# Mutating a nanobody against a putative Flavobacteriaceae endonuclease

The target, a putative endonuclease from Flavobacteriaceae: MPYVYILSNPRRTTLYINFTQDIDTCLAAHRAGTESPFTKKYILVHLIYFEPFEKIETAQARARQLKNWHRAWKWNLIMAANPKLRALSTTDAEPSSASQPYTL

The starting nanobody, numbered sequentially along its chain: QVQLAESGGGLVQAGGSLRLSCAASGRNLRPVRMGWFRQAPGKERDFVAGIMAPTGLKYYADSVKGRFTITRDNYKNTLYLQMDSLKPEDTAVYYCKGYFIYLSSMTIRRVWGQGTLVTVSS

A model of the two together, with the target as the first chain:
């Protein structure tokens, strides 16, 4: 499942915007310091915003658009969805076929 | 716990219109994205339309662009799909899907509805 995602540091002063096919694997790689030297250096490991997509090219285009936005517009977008800028958890794992987390 | 309930399906002649609704229920929910999917007999579930809740940005499959309109009522947590110029190939079970944040735990939750049947006769 494609996502656009935004990471921030503990003090919420810096944003990292990108896209991925697999948000759980991608976030784990950022936390381990193996995805980006930039996010490793500045401790950008808190997920504060996301947008799911059906197609990777749409997620890629959206990420490129957001990277070009004025800084204040990026923060306004995030705070509209997450006003307290709390870290989001992806605890609802999507294994390939082995479990049924979708139907409760 | 979040639940989605679709309604508005039925039988319609080709060229006709239908409006589907999807009501979201649950406590301390913030929608992030909601959308419609459809599954024709013997086929995989296909994307139809989606809307980003914070921004209102809308996305459509090429096969429905210009004919279908997705909208959302922020206050009622209700998603709509206006389907115009319906064709027999639009016959499917239509599913609502939502991505939510539980505000109490800041946990991402994705949910499917049970589906509503749309039949378009020639």
């Amino acid at each position: 499942m494609p996502y656009v995602y935004i990471l921030s540091n503990p003090r919420r002063t810096t944003l990292y915007i990108n896209f991925t096919q697999d948000i759980d694997t991608c976030l784990a790689a950022h936390r381990a310091g193996t995805e980006s030297p930039f996010t490793k250096k500045y401790i950008l490991v808190h997920l504060i915003y996301f947008e799911p997509f059906e197609k990777i090219e749409t997620a890629q285009a959206r990420a490129r658009q957001l990277k070009n936005w004025h800084r204040a517009w990026k923060w306004n977008l995030i705070m509209a969805a997450n006003p307290k800028l709390r870290a989001l958890s992806t605890t609802d794992a999507e294994p390939s076929s082995a479990s049924q987390p979708y139907t409760l | 716990q979040v639940q989605l309930a679709e309604s508005g399906g039925g039988l319609v002649q080709a060229g006709g219109s239908l409006r589907l609704s999807c009501a979201a229920s649950g406590r301390n929910l913030r929608p992030v994205r909601m959308g419609w999917f459809r599954q024709a007999p013997g086929k995989e579930r296909d994307f139809v339309a989606g809307i980003m809740a914070p921004t209102g940005l809308k996305y459509y499959a090429d096969s429905v662009k210009g004919r279908f309109t997705i909208t959302r009522d922020n206050y009622k947590n209700t998603l709509y799909l206006q389907m115009d110029s319906l064709k027999p190939e639009d016959t499917a079970v239509y599913y609502c899907k939502g991505y939510f944040i539980y505000l109490s735990s800041m946990t991402i939750r994705r949910v499917w509805g049970q589906g509503t049947l749309v039949t378009v006769s020639s």

All structures and outcomes here are computed by a predictive model, and none has been measured.

## Thr55 to Met, Tyr99 to Ser

In the nanobody's CDR2, Thr55 grazes target Arg62 and Leu77, while Tyr99 in CDR3 lies against target Met1, Phe50 and Pro52. The mutant is a poorer predicted binder than the starting design, which remains the incumbent. It has no reliable placement on the target. Losing an aromatic ring beside Phe50 could be responsible, but so could the longer methionine.

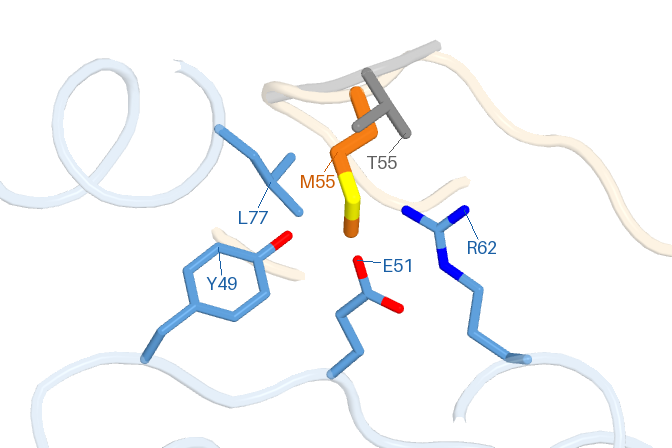
Thr55 to Met, overlaid on the earlier pose near target Arg62 and Leu77, with the old side chain gray, the new one orange and target residues blue. Throughout, dashed lines are the polar contacts of just the one model drawn; the text goes by what most predictions agree on, which may be fewer bonds.

## Met52 to Ile

Met52 in CDR2 rests against target Glu51 and Phe53. Isoleucine makes a better predicted binder, and this mutant becomes the incumbent. It keeps both partners. Elsewhere, binder Val32, Pro54 and Leu57 gain contact with target Glu51, Leu77 and Arg62, respectively, while binder Arg30 loses its hydrogen bond to the target's Ala81 backbone. The stiffer, branched side chain may seat CDR2 more snugly.

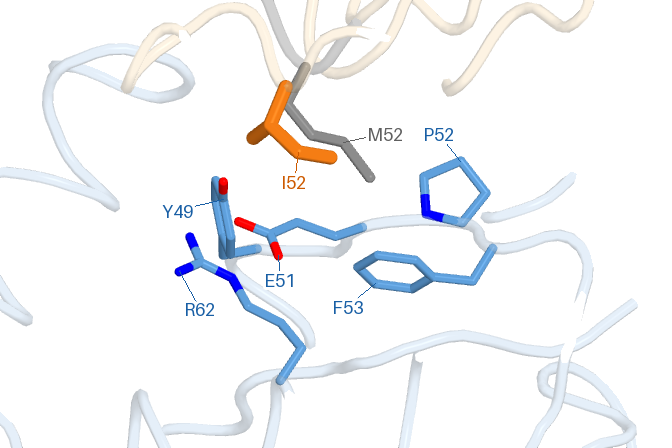
Met52 to Ile beside target Glu51 and Phe53.

## Arg33 to Val, Tyr99 to Trp, Ile101 to Asn

Arg33 in CDR1 touches target Pro52, hydrogen-bonds to its backbone and forms a salt bridge with Glu54. Tyr99 contacts target Phe50 and Pro52, and Ile101 in CDR3 meets target Phe50, Ala81 and Leu88. The result is a far poorer predicted binder, with no dependable pose. A polar asparagine seems ill suited to that hydrophobic patch, although any of the mutations could contribute.

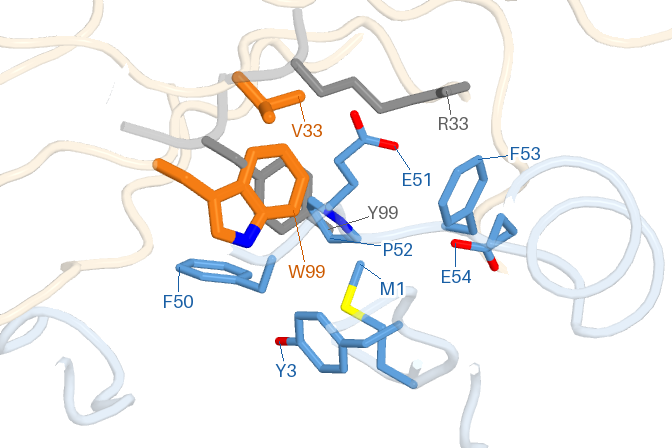
Tyr99 to Trp and Arg33 to Val near target Phe50, Pro52 and Glu54.

## Thr107 to Ile

Thr107 in CDR3 only brushes target Ser89 and Thr91. With isoleucine, the nanobody is a poorer predicted binder. The local contact stays marginal, so the added hydrophobic surface probably finds little to cover. Binder Thr55 and Ile108 gain contacts, but Val32, Pro54 and Ile101 lose theirs with target Glu51, Leu77 and Ala81.

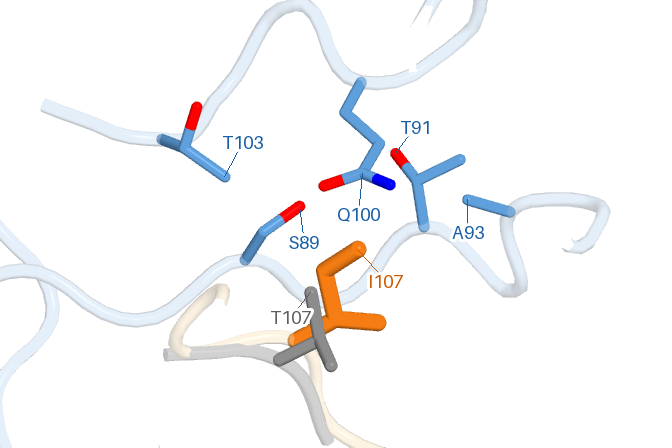
Thr107 to Ile beside target Ser89 and Thr91.

## Val32 to Ile, Arg33 to Ala, Ser105 to Thr

Val32 in CDR1 touches target Phe50 and Glu51, Arg33 bonds to target Pro52 and Glu54, and Ser105 in CDR3 has no stable partner. Together the mutations give a better predicted binder, the new incumbent.

The nanobody shifts on the target. Ile32 contacts target Phe50 and Ala81, Ala33 still meets Pro52, and Thr105 stays free. Binder Tyr99 reaches target Tyr3, while Pro54 and Ile101 lose target Leu77 and Ala81. A smaller residue 33 may permit this repositioning. No single mutation can be credited, but the arginine's polar bonds appear dispensable.

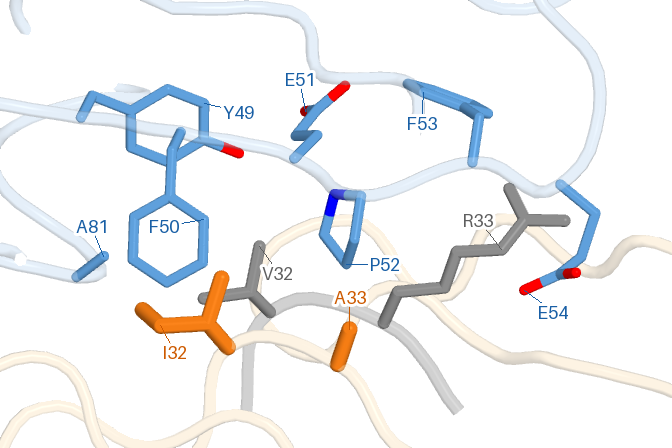
Val32 to Ile and Arg33 to Ala near target Phe50, Pro52, Glu54 and Ala81.

## Ile52 to Leu, Thr107 to Ile, Ile108 to Phe

Ile52 contacts target Glu51, and Thr107 skims target Ser89. Ile108 in CDR3 sits against target Phe50, Leu88 and Thr90, with a backbone hydrogen bond to Ser89. This mutant is a much poorer predicted binder. Leu52 retains its partner and Ile107 remains peripheral. Phe108 keeps the backbone bond but trades target Leu88 for Tyr3, and binder Arg110 gains a salt bridge to target Asp24. The ring may fit badly, though Ile107 has already proved unfavorable alone.

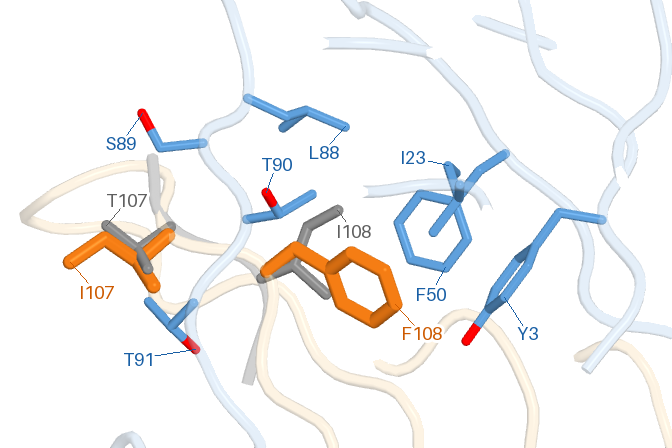
Ile108 to Phe and Thr107 to Ile near target Tyr3, Phe50, Leu88 and Ser89.

## Ile32 to Gln, Ile108 to Leu, Arg109 to Tyr

Ile32 and Ile108 both lean on target Phe50, whereas Arg109 in CDR3 just reaches target Tyr102. A far poorer predicted binder results, and the model cannot place it reliably. Adding a polar amide and altering the branching may disturb the packing around Phe50, but the individual effects are unresolved.

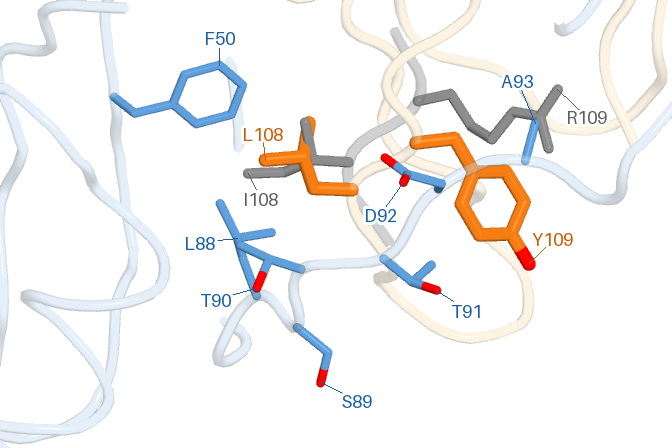
Ile108 to Leu and Arg109 to Tyr near target Phe50, Leu88 and Asp92.

## Pro54 to Ala, Tyr59 to Phe

In CDR2, Pro54 lightly touches target Tyr49, Leu77, Ala80 and Ala81, and Tyr59 lies against target Phe53 and Thr58. The pair yields a poorer predicted binder. Phe59 keeps the tyrosine's partners, but neither Ala54 nor binder Ile32 now reaches target Ala81. Removing the proline may loosen the loop, or the missing hydroxyl may matter.

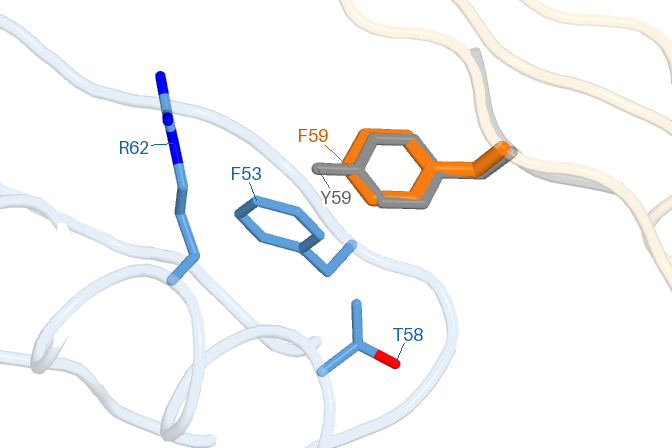
Tyr59 to Phe beside target Phe53 and Thr58.

## Arg30 to Met

Arg30 in CDR1 contacts target Ala81 and Pro83 and hydrogen-bonds to the Ala81 backbone. The mutant is about as good a predicted binder as the incumbent, which stays. Met30 retains only the packing against Ala81, suggesting that the charge and hydrogen bond add little.

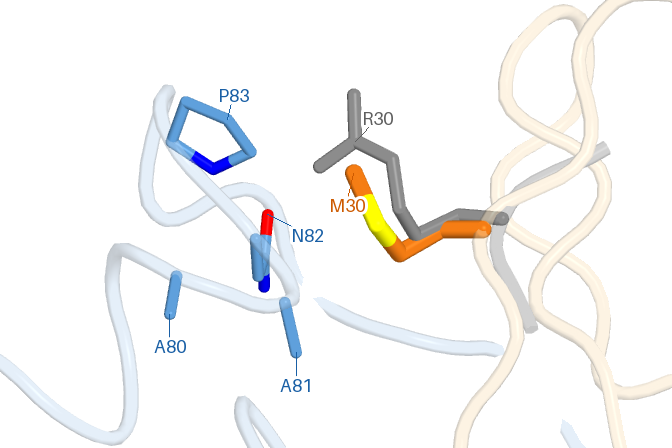
Arg30 to Met beside target Ala81 and Pro83.

## Pro31 to Ala, Arg110 to Lys

Pro31 in CDR1 makes no lasting target contact, while Arg110 in CDR3 hydrogen-bonds to target Tyr3. These mutations make a poorer predicted binder. Ala31 also lacks a partner, and the shorter Lys110 only grazes Tyr3. The cost may lie in the lost bond or in a more flexible CDR1.

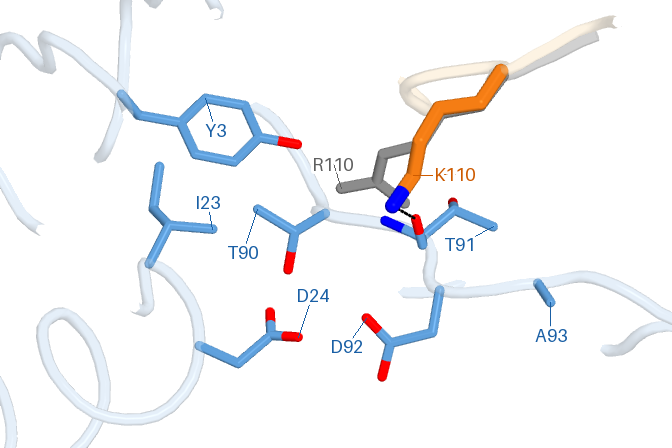
Arg110 to Lys near target Tyr3 and Asp24.

## Tyr99 to His, Arg110 to Lys

Tyr99 covers target Tyr3, Phe50 and Pro52, and Arg110 bonds to that same Tyr3. The mutant is neither a clearly better nor a poorer predicted binder, so the incumbent stands. Lys110 again gives up the bond, but His99 forms its own to Tyr3, keeps the ring contacts and adds target Met1. Histidine may be compensating, or the previous mutant's loss may stem mainly from Ala31.

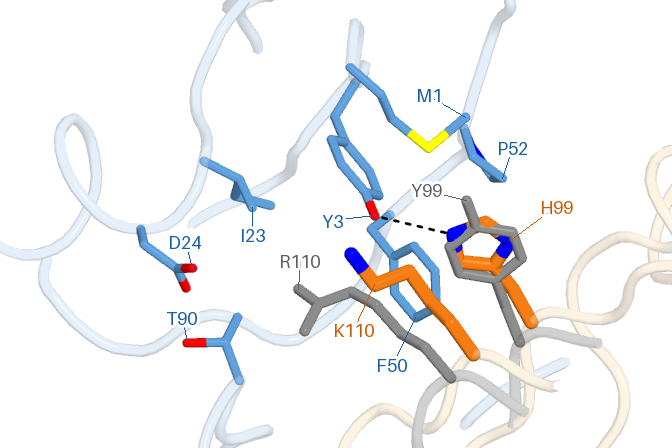
Tyr99 to His and Arg110 to Lys around target Tyr3, Phe50 and Pro52.

## Leu103 to Pro, Arg109 to Phe

These CDR3 residues make only glancing contacts, Leu103 with target Arg86 and Arg109 with target Tyr102. The outcome is a far poorer predicted binder whose position is uncertain. Such light contacts do not explain the loss. Proline may distort the loop, or removing a positive charge near target Asp92 and Glu94 may hurt.

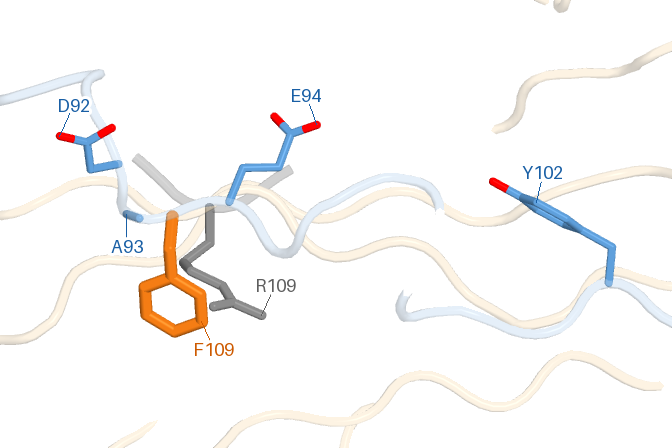
Arg109 to Phe near target Asp92, Glu94 and Tyr102.

## Ile101 to Ala, Ile108 to Trp

Both isoleucines contact target Leu88, and Ile108 also meets target Phe50, Ser89 and Thr90. Replacing them produces a much poorer predicted binder without a trustworthy pose. Alanine probably leaves a gap in the hydrophobic cluster, while tryptophan may crowd it.

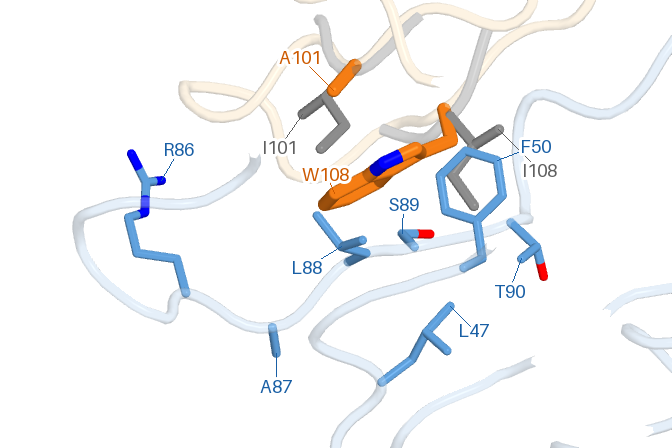
Ile108 to Trp and Ile101 to Ala, overlaid on the earlier pose near target Phe50 and Leu88.

## Ile52 to Val

Ile52 rests against Glu51 on a target strand. Valine, just one carbon smaller, gives a far poorer predicted binder. It still touches Glu51, while binder Arg110 exchanges its hydrogen bond to target Tyr3 for a salt bridge to Asp24. The local contacts do not explain so large a drop. Since isoleucine also outperforms methionine, both shape and volume seem to matter.

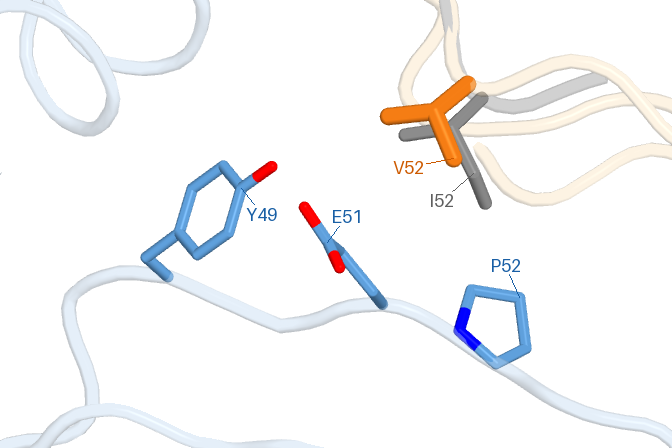
Ile52 to Val beside target Tyr49, Glu51 and Pro52.

## Ile32 to Val, Ala33 to Tyr, Tyr99 to His

Ile32 contacts target Phe50 and Ala81, Ala33 meets target Pro52, and Tyr99 spans target Tyr3, Phe50 and Pro52. The combination is a far poorer predicted binder. Val32 loses Ala81, Tyr33 adds target Met1, and His99 keeps the ring contacts without its earlier hydrogen bond. Binder Arg110 again pairs with target Asp24. Because Val32 and His99 have each been tolerated before, the bulky Tyr33 is the likeliest cause.

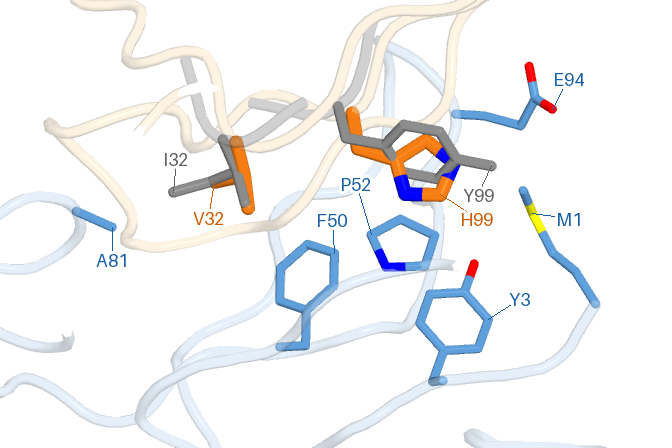
Tyr99 to His and Ile32 to Val near target Tyr3, Phe50, Pro52 and Ala81.

## Ile32 to Val, Thr55 to Ser

Ile32 lies against target Phe50 and Ala81, and Thr55 is at the fringe of target Arg62 and Leu77. Trimming both gives a better predicted binder, which takes over as the incumbent. Val32 keeps Phe50, Ser55 remains marginal, and binder Ile101 regains Ala81. Valine may make room for Ile101, though serine could equally supply the gain. The return to valine also hints that Ile32 did not drive the earlier improvement.

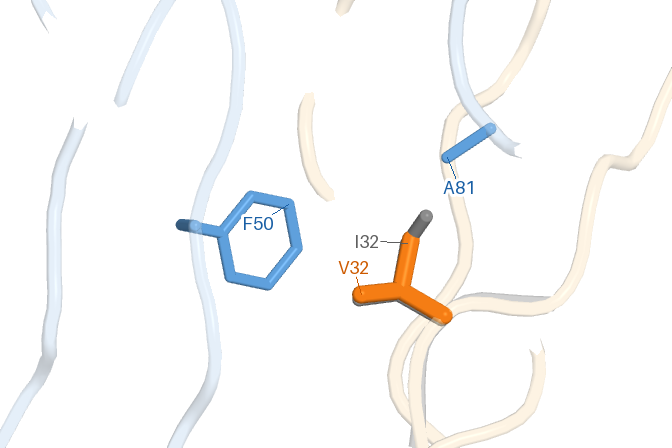
Ile32 to Val near target Phe50 and Ala81.

## Ala33 to Ser, Ile52 to Leu, Tyr59 to Pro

Ala33 touches target Pro52, Ile52 touches target Glu51, and Tyr59 covers target Phe53 and Thr58. The mutant is a much poorer predicted binder, and no pose is convincing. Proline removes an aromatic contact and may break the binder's strand, while leucine alters an already sensitive position.

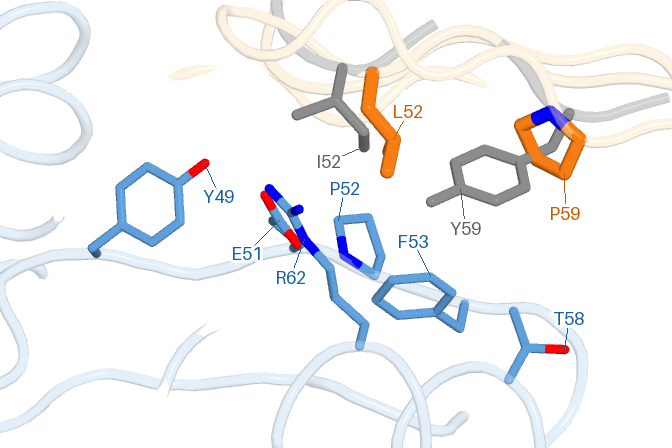
Ile52 to Leu and Tyr59 to Pro near target Glu51, Phe53 and Thr58.

## Tyr59 to Pro, Ile101 to Asn, Arg110 to Ser

Tyr59 contacts target Phe53 and Thr58, Ile101 nestles among target Phe50, Ala81 and Leu88, and Arg110 bonds to target Tyr3. This too is a far poorer predicted binder, with an unresolved pose. The mutations probably weaken separate parts of the interface at once, so none can be singled out.

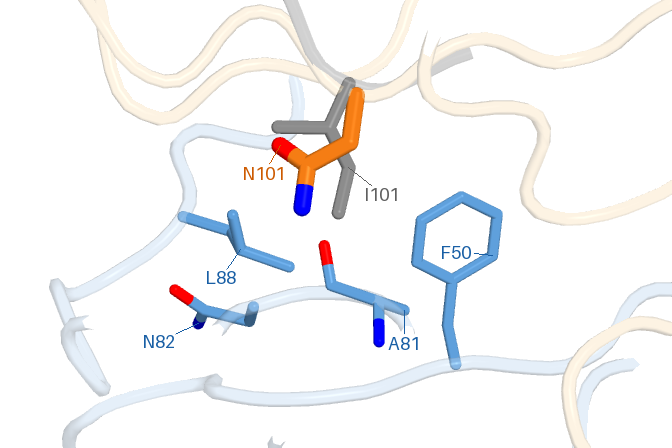
Ile101 to Asn, overlaid on the earlier pose near target Phe50, Ala81 and Leu88.

## Pro54 to Asn, Ser55 to Asn, Ile108 to Phe

Pro54 and Ser55 skim the target's helices around Leu77. Ile108 contacts target Phe50 and Thr90 and bonds to the Ser89 backbone. The changes leave a far poorer predicted binder that cannot be positioned with confidence. The asparagines may reshape CDR2, and the ring at 108 may again be too large.

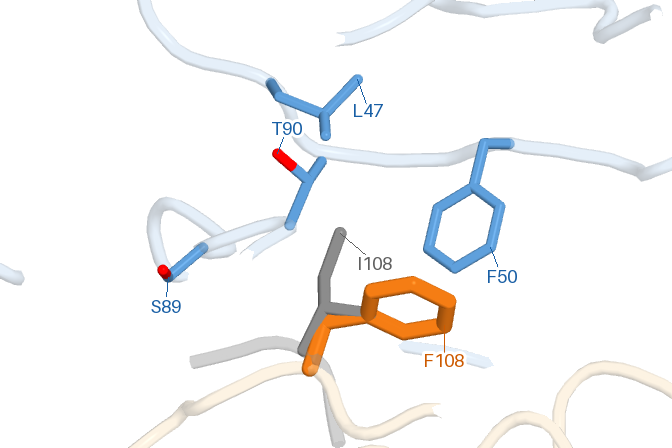
Ile108 to Phe near target Phe50, Ser89 and Thr90.

## The final design

The best design overall carries Arg33 to Ala, Met52 to Ile, Thr55 to Ser and Ser105 to Thr, with position 32 back at valine. It is a far better predicted binder than the starting nanobody, although its modelled interface is only moderately confident.

Its sequence is: QVQLAESGGGLVQAGGSLRLSCAASGRNLRPVAMGWFRQAPGKERDFVAGIIAPSGLKYYADSVKGRFTITRDNYKNTLYLQMDSLKPEDTAVYYCKGYFIYLSTMTIRRVWGQGTLVTVSS

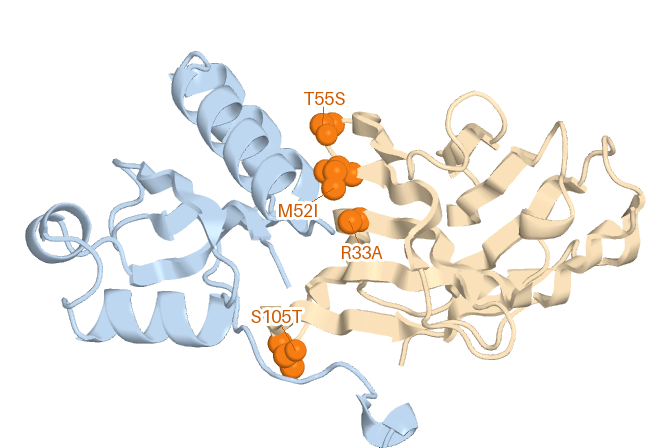
The final complex, with the target pale blue, the nanobody pale orange and side chains that differ from the start as orange spheres.

## What this target wants from a binder

The predictions favor close hydrophobic packing around target Phe50, supplied by binder Val32, Ile101, Ile108 and a ring at 99, either tyrosine or possibly histidine. Backbone hydrogen bonds from binder Met106 and Ile108 to target Ser89 hold CDR3 alongside this patch, and Arg110 bonds to target Tyr3.

The best design also has a small Ala33 against target Pro52, a small Ser55, and an aromatic Tyr59 against target Phe53. Isoleucine at 52, facing target Glu51, is the clearest preference, since single mutations place it above both methionine and valine.

The predictions disfavor isoleucine at binder position 107. On weaker evidence from combined mutations, they also disfavor polar or tiny residues at 101, aromatics at 33, 108 or 109, replacing Pro31 or Pro54, and introducing proline at 59 or 103. An extra salt bridge is no guide by itself, as the one to target Asp24 appears only in much poorer predicted binders.